A nanobody against saccharopine dehydrogenase-like oxidoreductase

The starting design is a nanobody that sets all three CDR loops against a vertebrate saccharopine dehydrogenase-like oxidoreductase, or a portion of it. Both chains are numbered sequentially, without an antibody numbering scheme.

Target: MEINQRPYHLVVFGASGFTGQFVAEEVAREQVASGQSSSLPWAVAGRSREKLQRVLERAALKLGRPTLSSKVGIIICDVTNPASLDEMAKQAAIVLNCVGPYRFYGEPVVKACVENGTSCIDICGEPQTPLKH

Starting design: QVQLVESGGGSVQPGESLRLSCQASGRGFLIPIMAWYRQAPGKQRELVARISYGGNTEYGDSAWGRFTISRDNTRNTVYLQMTSLNVEDTAVYYCNGLALTLTTDLRLEDYWGRGTQVTVSS

The predicted pose of the binder on its target:
């Protein structure tokens, strides 16, 4: 599937973790501040749907946007399951990897992104597959 | 647009300490990586330290063991605590931010501050 035809431009992987929840809140804040109802589609990803839903509900409350969780995708993905990494990567143009530490968990995520033509931005590293410039 | 403004430079004697600050301002961005670079007269710009959004750090050879990078994500501010300064640390120190623009186009671009002078002399 071509990059422009994927359901999400951006996926925040590890969004229920300490760092990832702040990243997800910042993405949500900027999407709301832009005022675009048809803004770039995005999702949060991780092992627990329930924890991911709580992150989105907390962000919705902070931003005064009760529909936030219905507009943000949820992807169940486990860094130890290569098939789930592949399924996440092929749905996204860009993956923000918040699953750490990078030296233990970064390589499987990068591999899945490279194999699917997805840009991977590790919060602790450089982009692996830039889409521009 | 992202703007990076450094502060905290100045003149000190060998063995003394300085703390540099760099505040990022603007709207519609996330900065996954913030860094300090330096350039002494007649030398190439070199990495001093970098720090990810999650707090992972990398140090250049000249800074290891003496300098500490940290960041405050709520203020979009990165710090460089420099100790045991020597004459060879005299340089212009530049703040760098690798910013992801979150608006209509998702772009990853480098931004640079104007720099702040650090001078170490007896």
């Amino acid at each position: 599937m071509e990059i422009n035809q994927r359901p999400y431009h951006l996926v925040v992987f590890g969004a229920s973790g300490f760092t990832g929840q702040f990243v997800a809140e910042e993405v949500a804040r900027e999407q709301v501040a832009s005022g675009q109802s048809s803004s770039l589609p995005w999702a949060v990803a991780g092992r627990s749907r329930e924890k991911l839903q709580r992150v989105l509900e907390r962000a919705a409350l902070k931003l005064g946007r009760p529909t936030l969780s219905s507009k943000v995708g949820i992807i169940i993905c486990d860094v130890t399951n290569p098939a789930s990494l592949d399924e996440m990567a092929k749905q996204a143009a860009i993956v923000l990897n918040c699953v750490g530490p990078y030296r233990f968990y970064g390589e499987p995520v990068v591999k899945a992104c490279v194999e699917n033509g997805t840009s991977c931005i590790d919060i602790c590293g450089e982009p692996q597959t830039p889409l521009k410039h | 647009q992202v703007q990076l403004v450094e502060s905290g430079g100045g003149s000190v004697q060998p063995g003394e300490s300085l703390r540099l600050s760099c505040q990022a301002s603007g709207r519609g961005f996330l900065i996954p990586i913030m860094a300090w670079y330096r350039q002494a007269p007649g030398k190439q710009r070199e990495l001093v330290a970098r720090i990810s959004y999650g707090g992972n750090t990398e140090y250049g050879d000249s800074a290891w063991g003496r300098f500490t990078i940290s960041r405050d994500n709520t203020r979009n501010t990165v710090y460089l605590q420099m100790t045991s300064l020597n004459v060879e640390d005299t340089a212009v120190y530049y703040c760098n931010g690798l910013a992801l623009t979150l608006t209509t186009d998702l772009r990853l671009e480098d931004y640079w501050g104007r720099g702040t002078q650090v001078t170490v002399s007896s």

CDR1 meets the target's helix at Glu26 and Glu30 and its strand at Ile121. CDR2 lies along the target's loop from Ile123 to Glu126, with the binder's Tyr53 reaching the helix at Val23. CDR3 lays leucines against target residues including Leu40, Ile94 and Ile121. All structures and effects on binding are computed estimates, untested by experiment.

Pro32Val+Ser52Phe+Glu58Asp: predicted binding improves greatly over the starting design. The binder's Ser52 hydrogen-bonded to the backbone of target Ile123; Phe52 gives up that bond but covers the stretch from Asp122 to Gly125. Val32 in CDR1 keeps target Ile121 and adds Ile123, while position 58 makes no lasting contact. The binder's Tyr53 and Asn56 also gain hydrogen bonds, to target Glu26 and the Gly125 backbone respectively. Broader nonpolar cover probably contributes, and this variant becomes the working design.

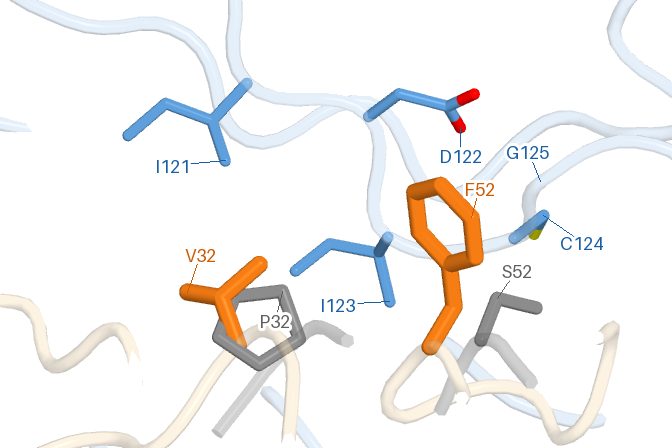
Ser52Phe and Pro32Val beside target Ile121 through Gly125, with old side chains gray, new ones orange and target residues blue. The close-ups each come from a single predicted structure, whose polar contacts are dashed; the description keeps to bonds found in a majority of the models.

The predicted effect of Val32Tyr+Asp58Tyr+Thr103Ile, judged against the working design, is a large reduction in binding. No reliable pose emerges, and the variant is dropped. Of the replaced residues, only Val32 was well packed, against target Ile121 and Ile123, so a tyrosine may be too bulky there.

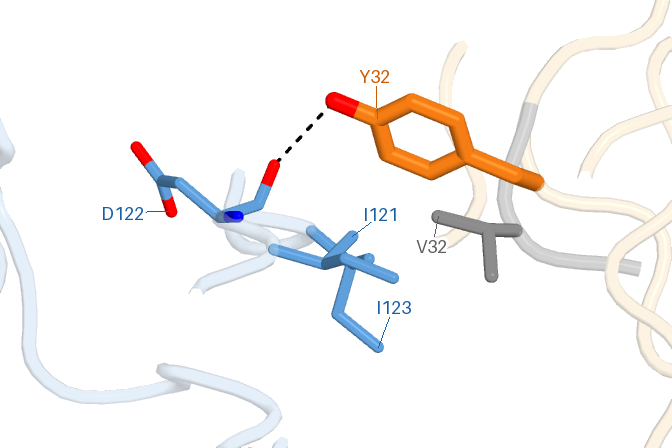
Val32Tyr beside target Ile121, Asp122 and Ile123.

Carrying Arg27Lys+Tyr53Leu+Leu102Val, the binder is expected to attach far less firmly. Lys27 in CDR1 keeps the positive charge but not arginine's salt bridge to target Glu30. Leu53 packs against target Phe22 and Val23, losing Ile123 and the hydrogen bond to Glu26, which leucine's side chain cannot form. Val102 retains its predecessor's contacts, so the lost polar links seem the likelier cause. The working design stands.

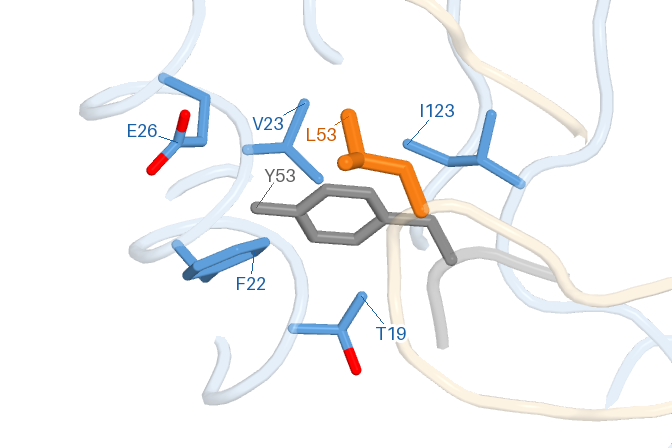
Tyr53Leu among target Thr19, Phe22, Val23, Glu26 and Ile123.

Arg27Phe+Gly54His+Leu108Met: modeled binding deteriorates sharply, and the set is discarded. Phe27 trades the salt bridge for contact with target Ser34. Gly54 in CDR2 made a backbone-to-backbone hydrogen bond with target Ile123; His54 instead rests against Thr19 and Cys124, suggesting that a side chain hinders the close approach. Met108, like leucine, touches target Ile121.

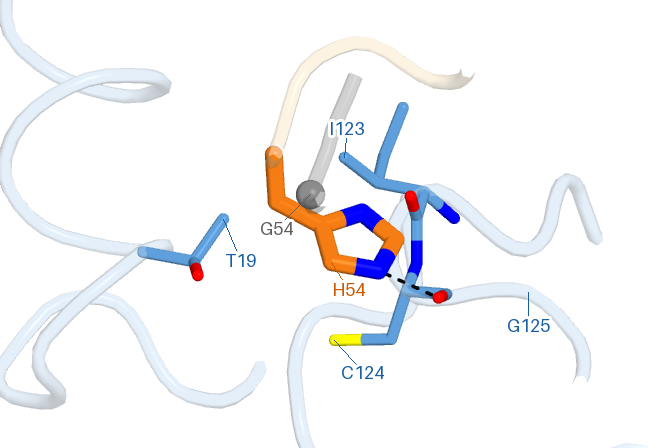
Gly54His beside target Thr19, Ile123, Cys124 and Gly125.

The computed effect of Phe29Tyr+Leu30Ile+Tyr53Thr on binding is a large reduction. The complex cannot be modeled with confidence, and the working design is kept. The binder's Phe29 only grazed the helix and its Leu30 lay against target Glu26. Threonine is probably too short to span helix and loop as Tyr53 did.

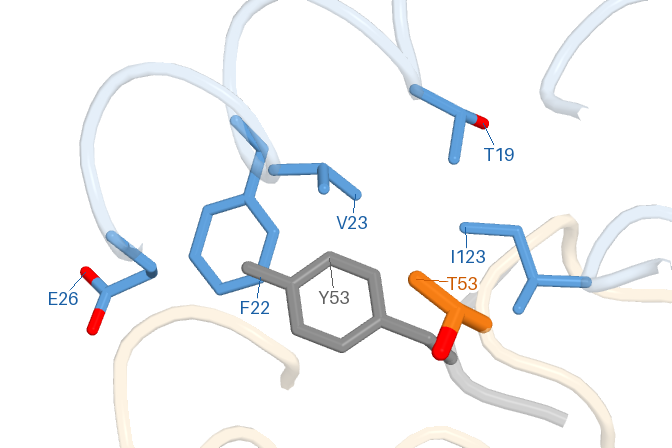
Tyr53Thr among target Thr19, Phe22, Val23, Glu26 and Ile123.

With Phe29Ser+Phe52Ala+Thr101Ser, the binder is predicted to hold less firmly, and none is retained. Ala52 merely brushes target Ile123 and Gly125, and the binder's Tyr53 and Asn56 lose some packing. Positions 29 and 101 have little or no contact either way, which points to the missing ring at 52.

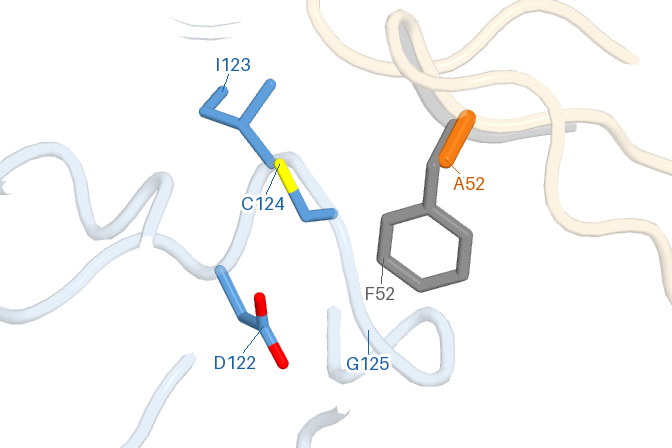
Phe52Ala beside target Asp122 through Gly125.

Thr57Ala+Asp105Pro: predicted binding improves, giving a new working design. Neither Ala57 in CDR2 nor Pro105 in CDR3 holds a contact. The binder's Leu102 gains target Val27 but loses its backbone hydrogen bond to Gln31, and its Leu100 leaves Ile121. These contacts do not explain the gain, though proline might stiffen the loop.

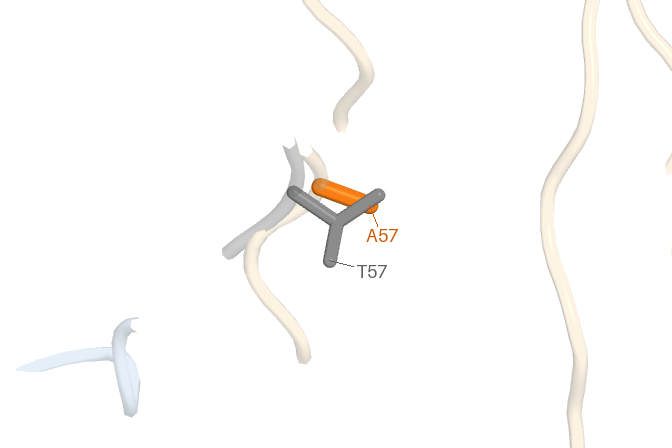
Thr57Ala, with no target residue near enough to draw.

The modeled effect of Phe29Trp+Asn56Phe+Leu100Phe is weaker binding, so the working design remains. Phe56 still lies along target Gly125 to Pro127 but cannot make asparagine's hydrogen bond, by now directed at the Cys124 backbone. The binder's Tyr53 also loses target Glu26, and Trp29 makes no lasting contact. Phe100 adds target Ile94 and Ile121 to Leu10 and Leu96, apparently without making up the loss.

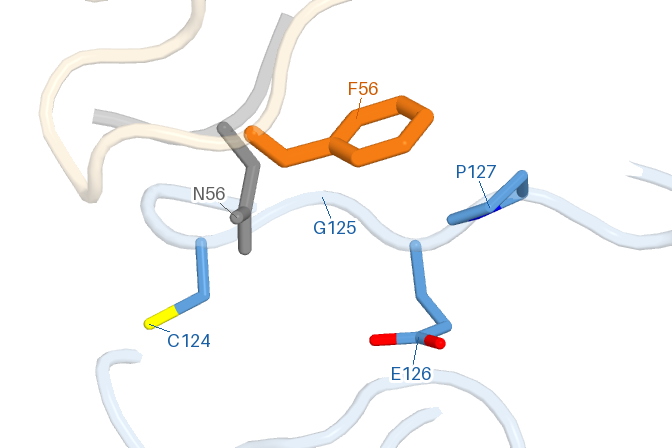
Asn56Phe beside target Cys124 through Pro127.

Carrying Gly28Thr+Asn56Lys+Asp58Ile, the binder is expected to attach much more loosely, and the variant is set aside. Lys56 bonds to the backbone of target Glu126 instead of Cys124 and loses Pro127. Thr28 keeps its backbone bond to target Glu30 and packs against it, but the neighboring Arg27 loses its salt bridge. Position 58 stays out of contact, so disturbance in either of the other places could be responsible.

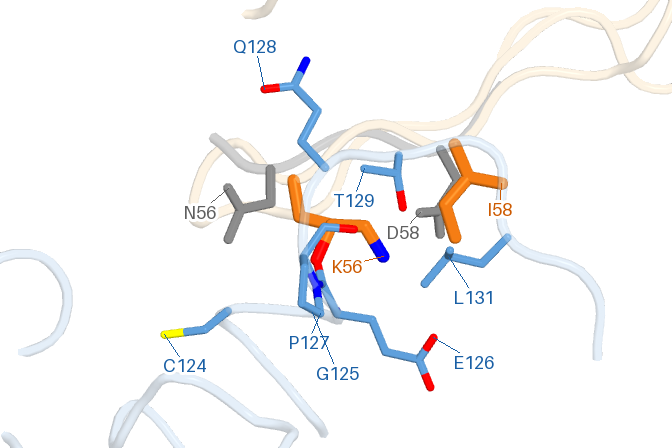
Asn56Lys and Asp58Ile near target Cys124 through Thr129 and Leu131.

Leu102Phe+Thr103Ser+Thr104Arg: computed binding improves, and these CDR3 substitutions enter the working design. Phe102 keeps target Val27 and Glu30 and adds Gln31. Where Thr104 only skimmed the surface, Arg104 hydrogen-bonds to target Gln36 and the Ser38 backbone and lies against Leu40. Its long arm and polar tip seem suited to this mixed patch. Ser103, like threonine, stays peripheral.

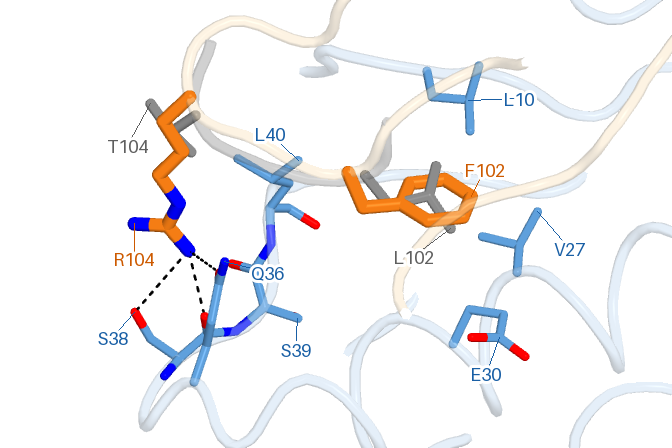
Leu102Phe and Thr104Arg near target Leu10, Val27, Glu30, Gln36 and Ser38 through Leu40.

The predicted effect of Arg104Ser+Leu106Ala on binding is a reduction, and the pair is not adopted. Ser104 loses arginine's hydrogen bonds. The binder's Leu106 nestled among target His9, Leu10, Leu40 and Ile94, whereas alanine hardly reaches Leu40 and Ile94. Both truncations plausibly cost something.

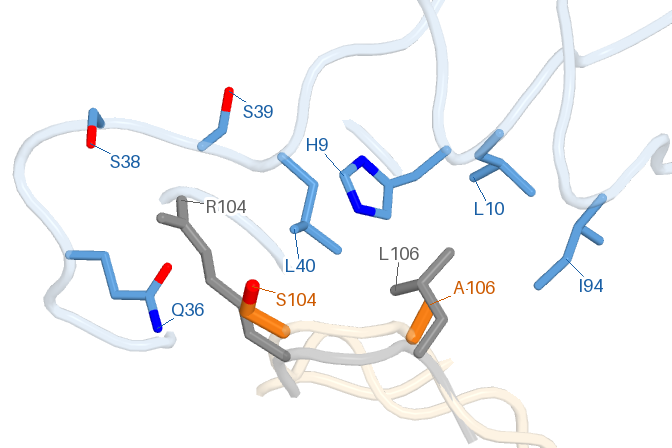
Leu106Ala and Arg104Ser near target His9, Leu10, Gln36, Ser38 through Leu40 and Ile94.

With Phe102Leu+Arg104Ser+Leu106Ala, the modeled binder attaches less firmly than the working design, which is retained. Ser104 again forms no hydrogen bonds, Ala106 keeps only target Leu40, and Leu102 loses Gln31. The truncations already sufficed for a predicted decline, so little can be concluded about position 102.

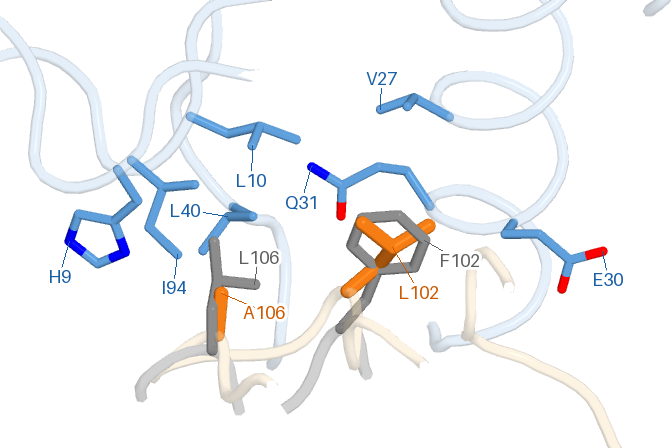
Phe102Leu and Leu106Ala near target His9, Leu10, Val27, Glu30, Gln31, Leu40 and Ile94.

Tyr53Trp+Asn56Met: predicted binding deteriorates, and neither is kept. Trp53 preserves tyrosine's packing and adds target Phe22, but loses the hydrogen bond to Glu26. Met56 loses target Pro127 and the bond to the Cys124 backbone. Extra nonpolar surface seems a poor exchange for these polar links.

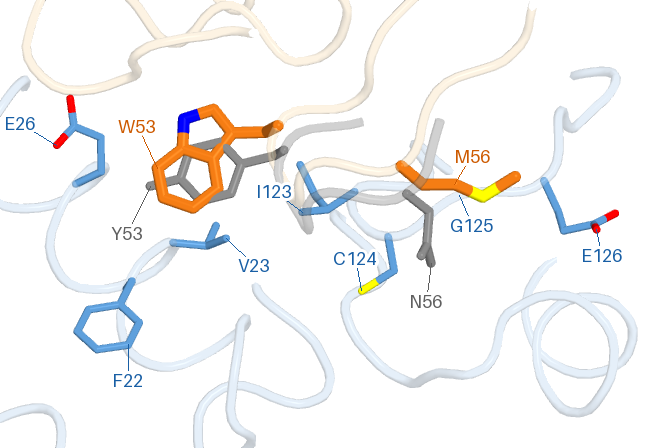
Tyr53Trp and Asn56Met near target Phe22, Val23, Glu26 and Ile123 through Glu126.

The computed effect of Thr101Asp+Phe102Leu is a reduction in binding, leaving the working design unchanged. Position 101 makes no lasting contact either way, and Leu102 gives up target Gln31. The binder's Leu100 also loses target Leu10 and Leu96, and its Arg104 loses Leu40. The new charge or the smaller side chain may unsettle CDR3.

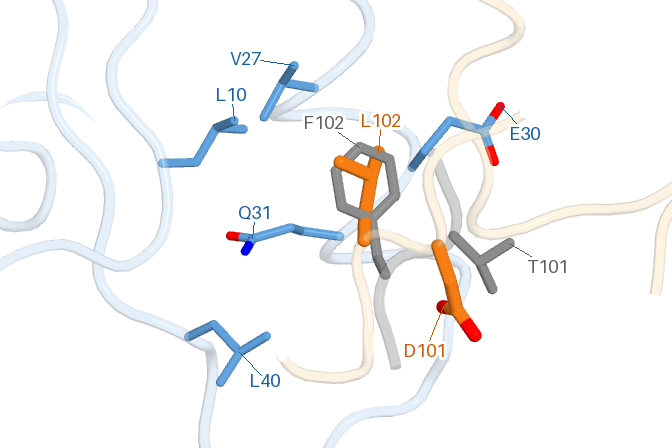
Phe102Leu and Thr101Asp near target Leu10, Val27, Glu30, Gln31 and Leu40.

Carrying Arg27Asn+Leu100Phe+Phe102Tyr, the binder is predicted to attach far less firmly, and the set is dropped. No dependable pose is found. Asparagine cannot form Arg27's salt bridge to target Glu30, although it removes a like charge near target Arg29. The larger CDR3 side chains might also crowd their sites.

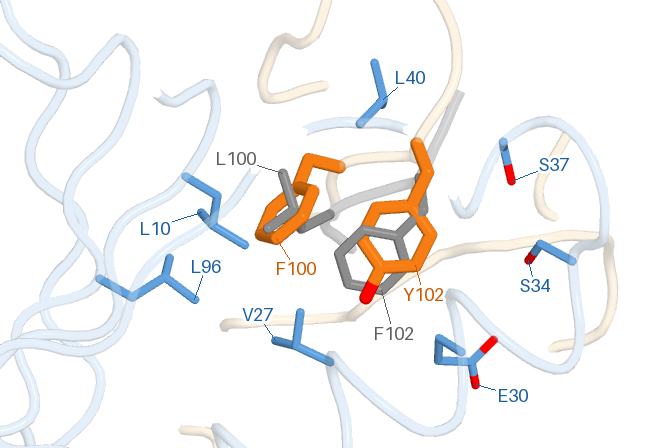
Phe102Tyr and Leu100Phe near target Leu10, Val27, Glu30, Ser34, Ser37, Leu40 and Leu96.

The best design overall carries Pro32Val+Ser52Phe+Thr57Ala+Glu58Asp+Leu102Phe+Thr103Ser+Thr104Arg+Asp105Pro. Its interface is modeled with confidence, and its predicted binding far exceeds that of the starting design.

Final design: QVQLVESGGGSVQPGESLRLSCQASGRGFLIVIMAWYRQAPGKQRELVARIFYGGNADYGDSAWGRFTISRDNTRNTVYLQMTSLNVEDTAVYYCNGLALTFSRPLRLEDYWGRGTQVTVSS

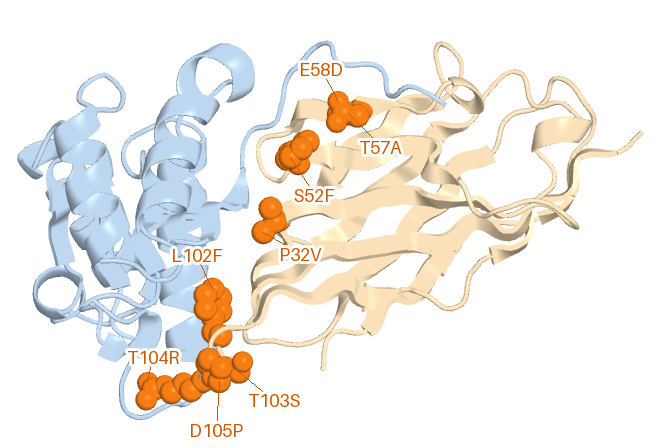
The final complex, with the target pale blue, the binder pale orange and side chains that differ from the start as orange spheres.

Because substitutions came in groups, each residue's role remains an inference. In CDR1, the predictions favor Arg27 paired with target Glu30 and a compact Val32 against Ile121. In CDR2, they favor Phe52 across the target's loop, Gly54 close to its backbone, and polar groups of the right reach: Tyr53 for target Glu26 and Asn56 for the Cys124 backbone. In CDR3, they favor leucines at 100 and 106 on the nonpolar patch around target Leu10, Phe102 against the helix, and Arg104 reaching Gln36 and Ser38. They disfavor added bulk at binder positions 32 and 54, truncation at 52, 104 and 106, and trading the salt bridge or hydrogen bonds at 27, 53 and 56 for nonpolar contact.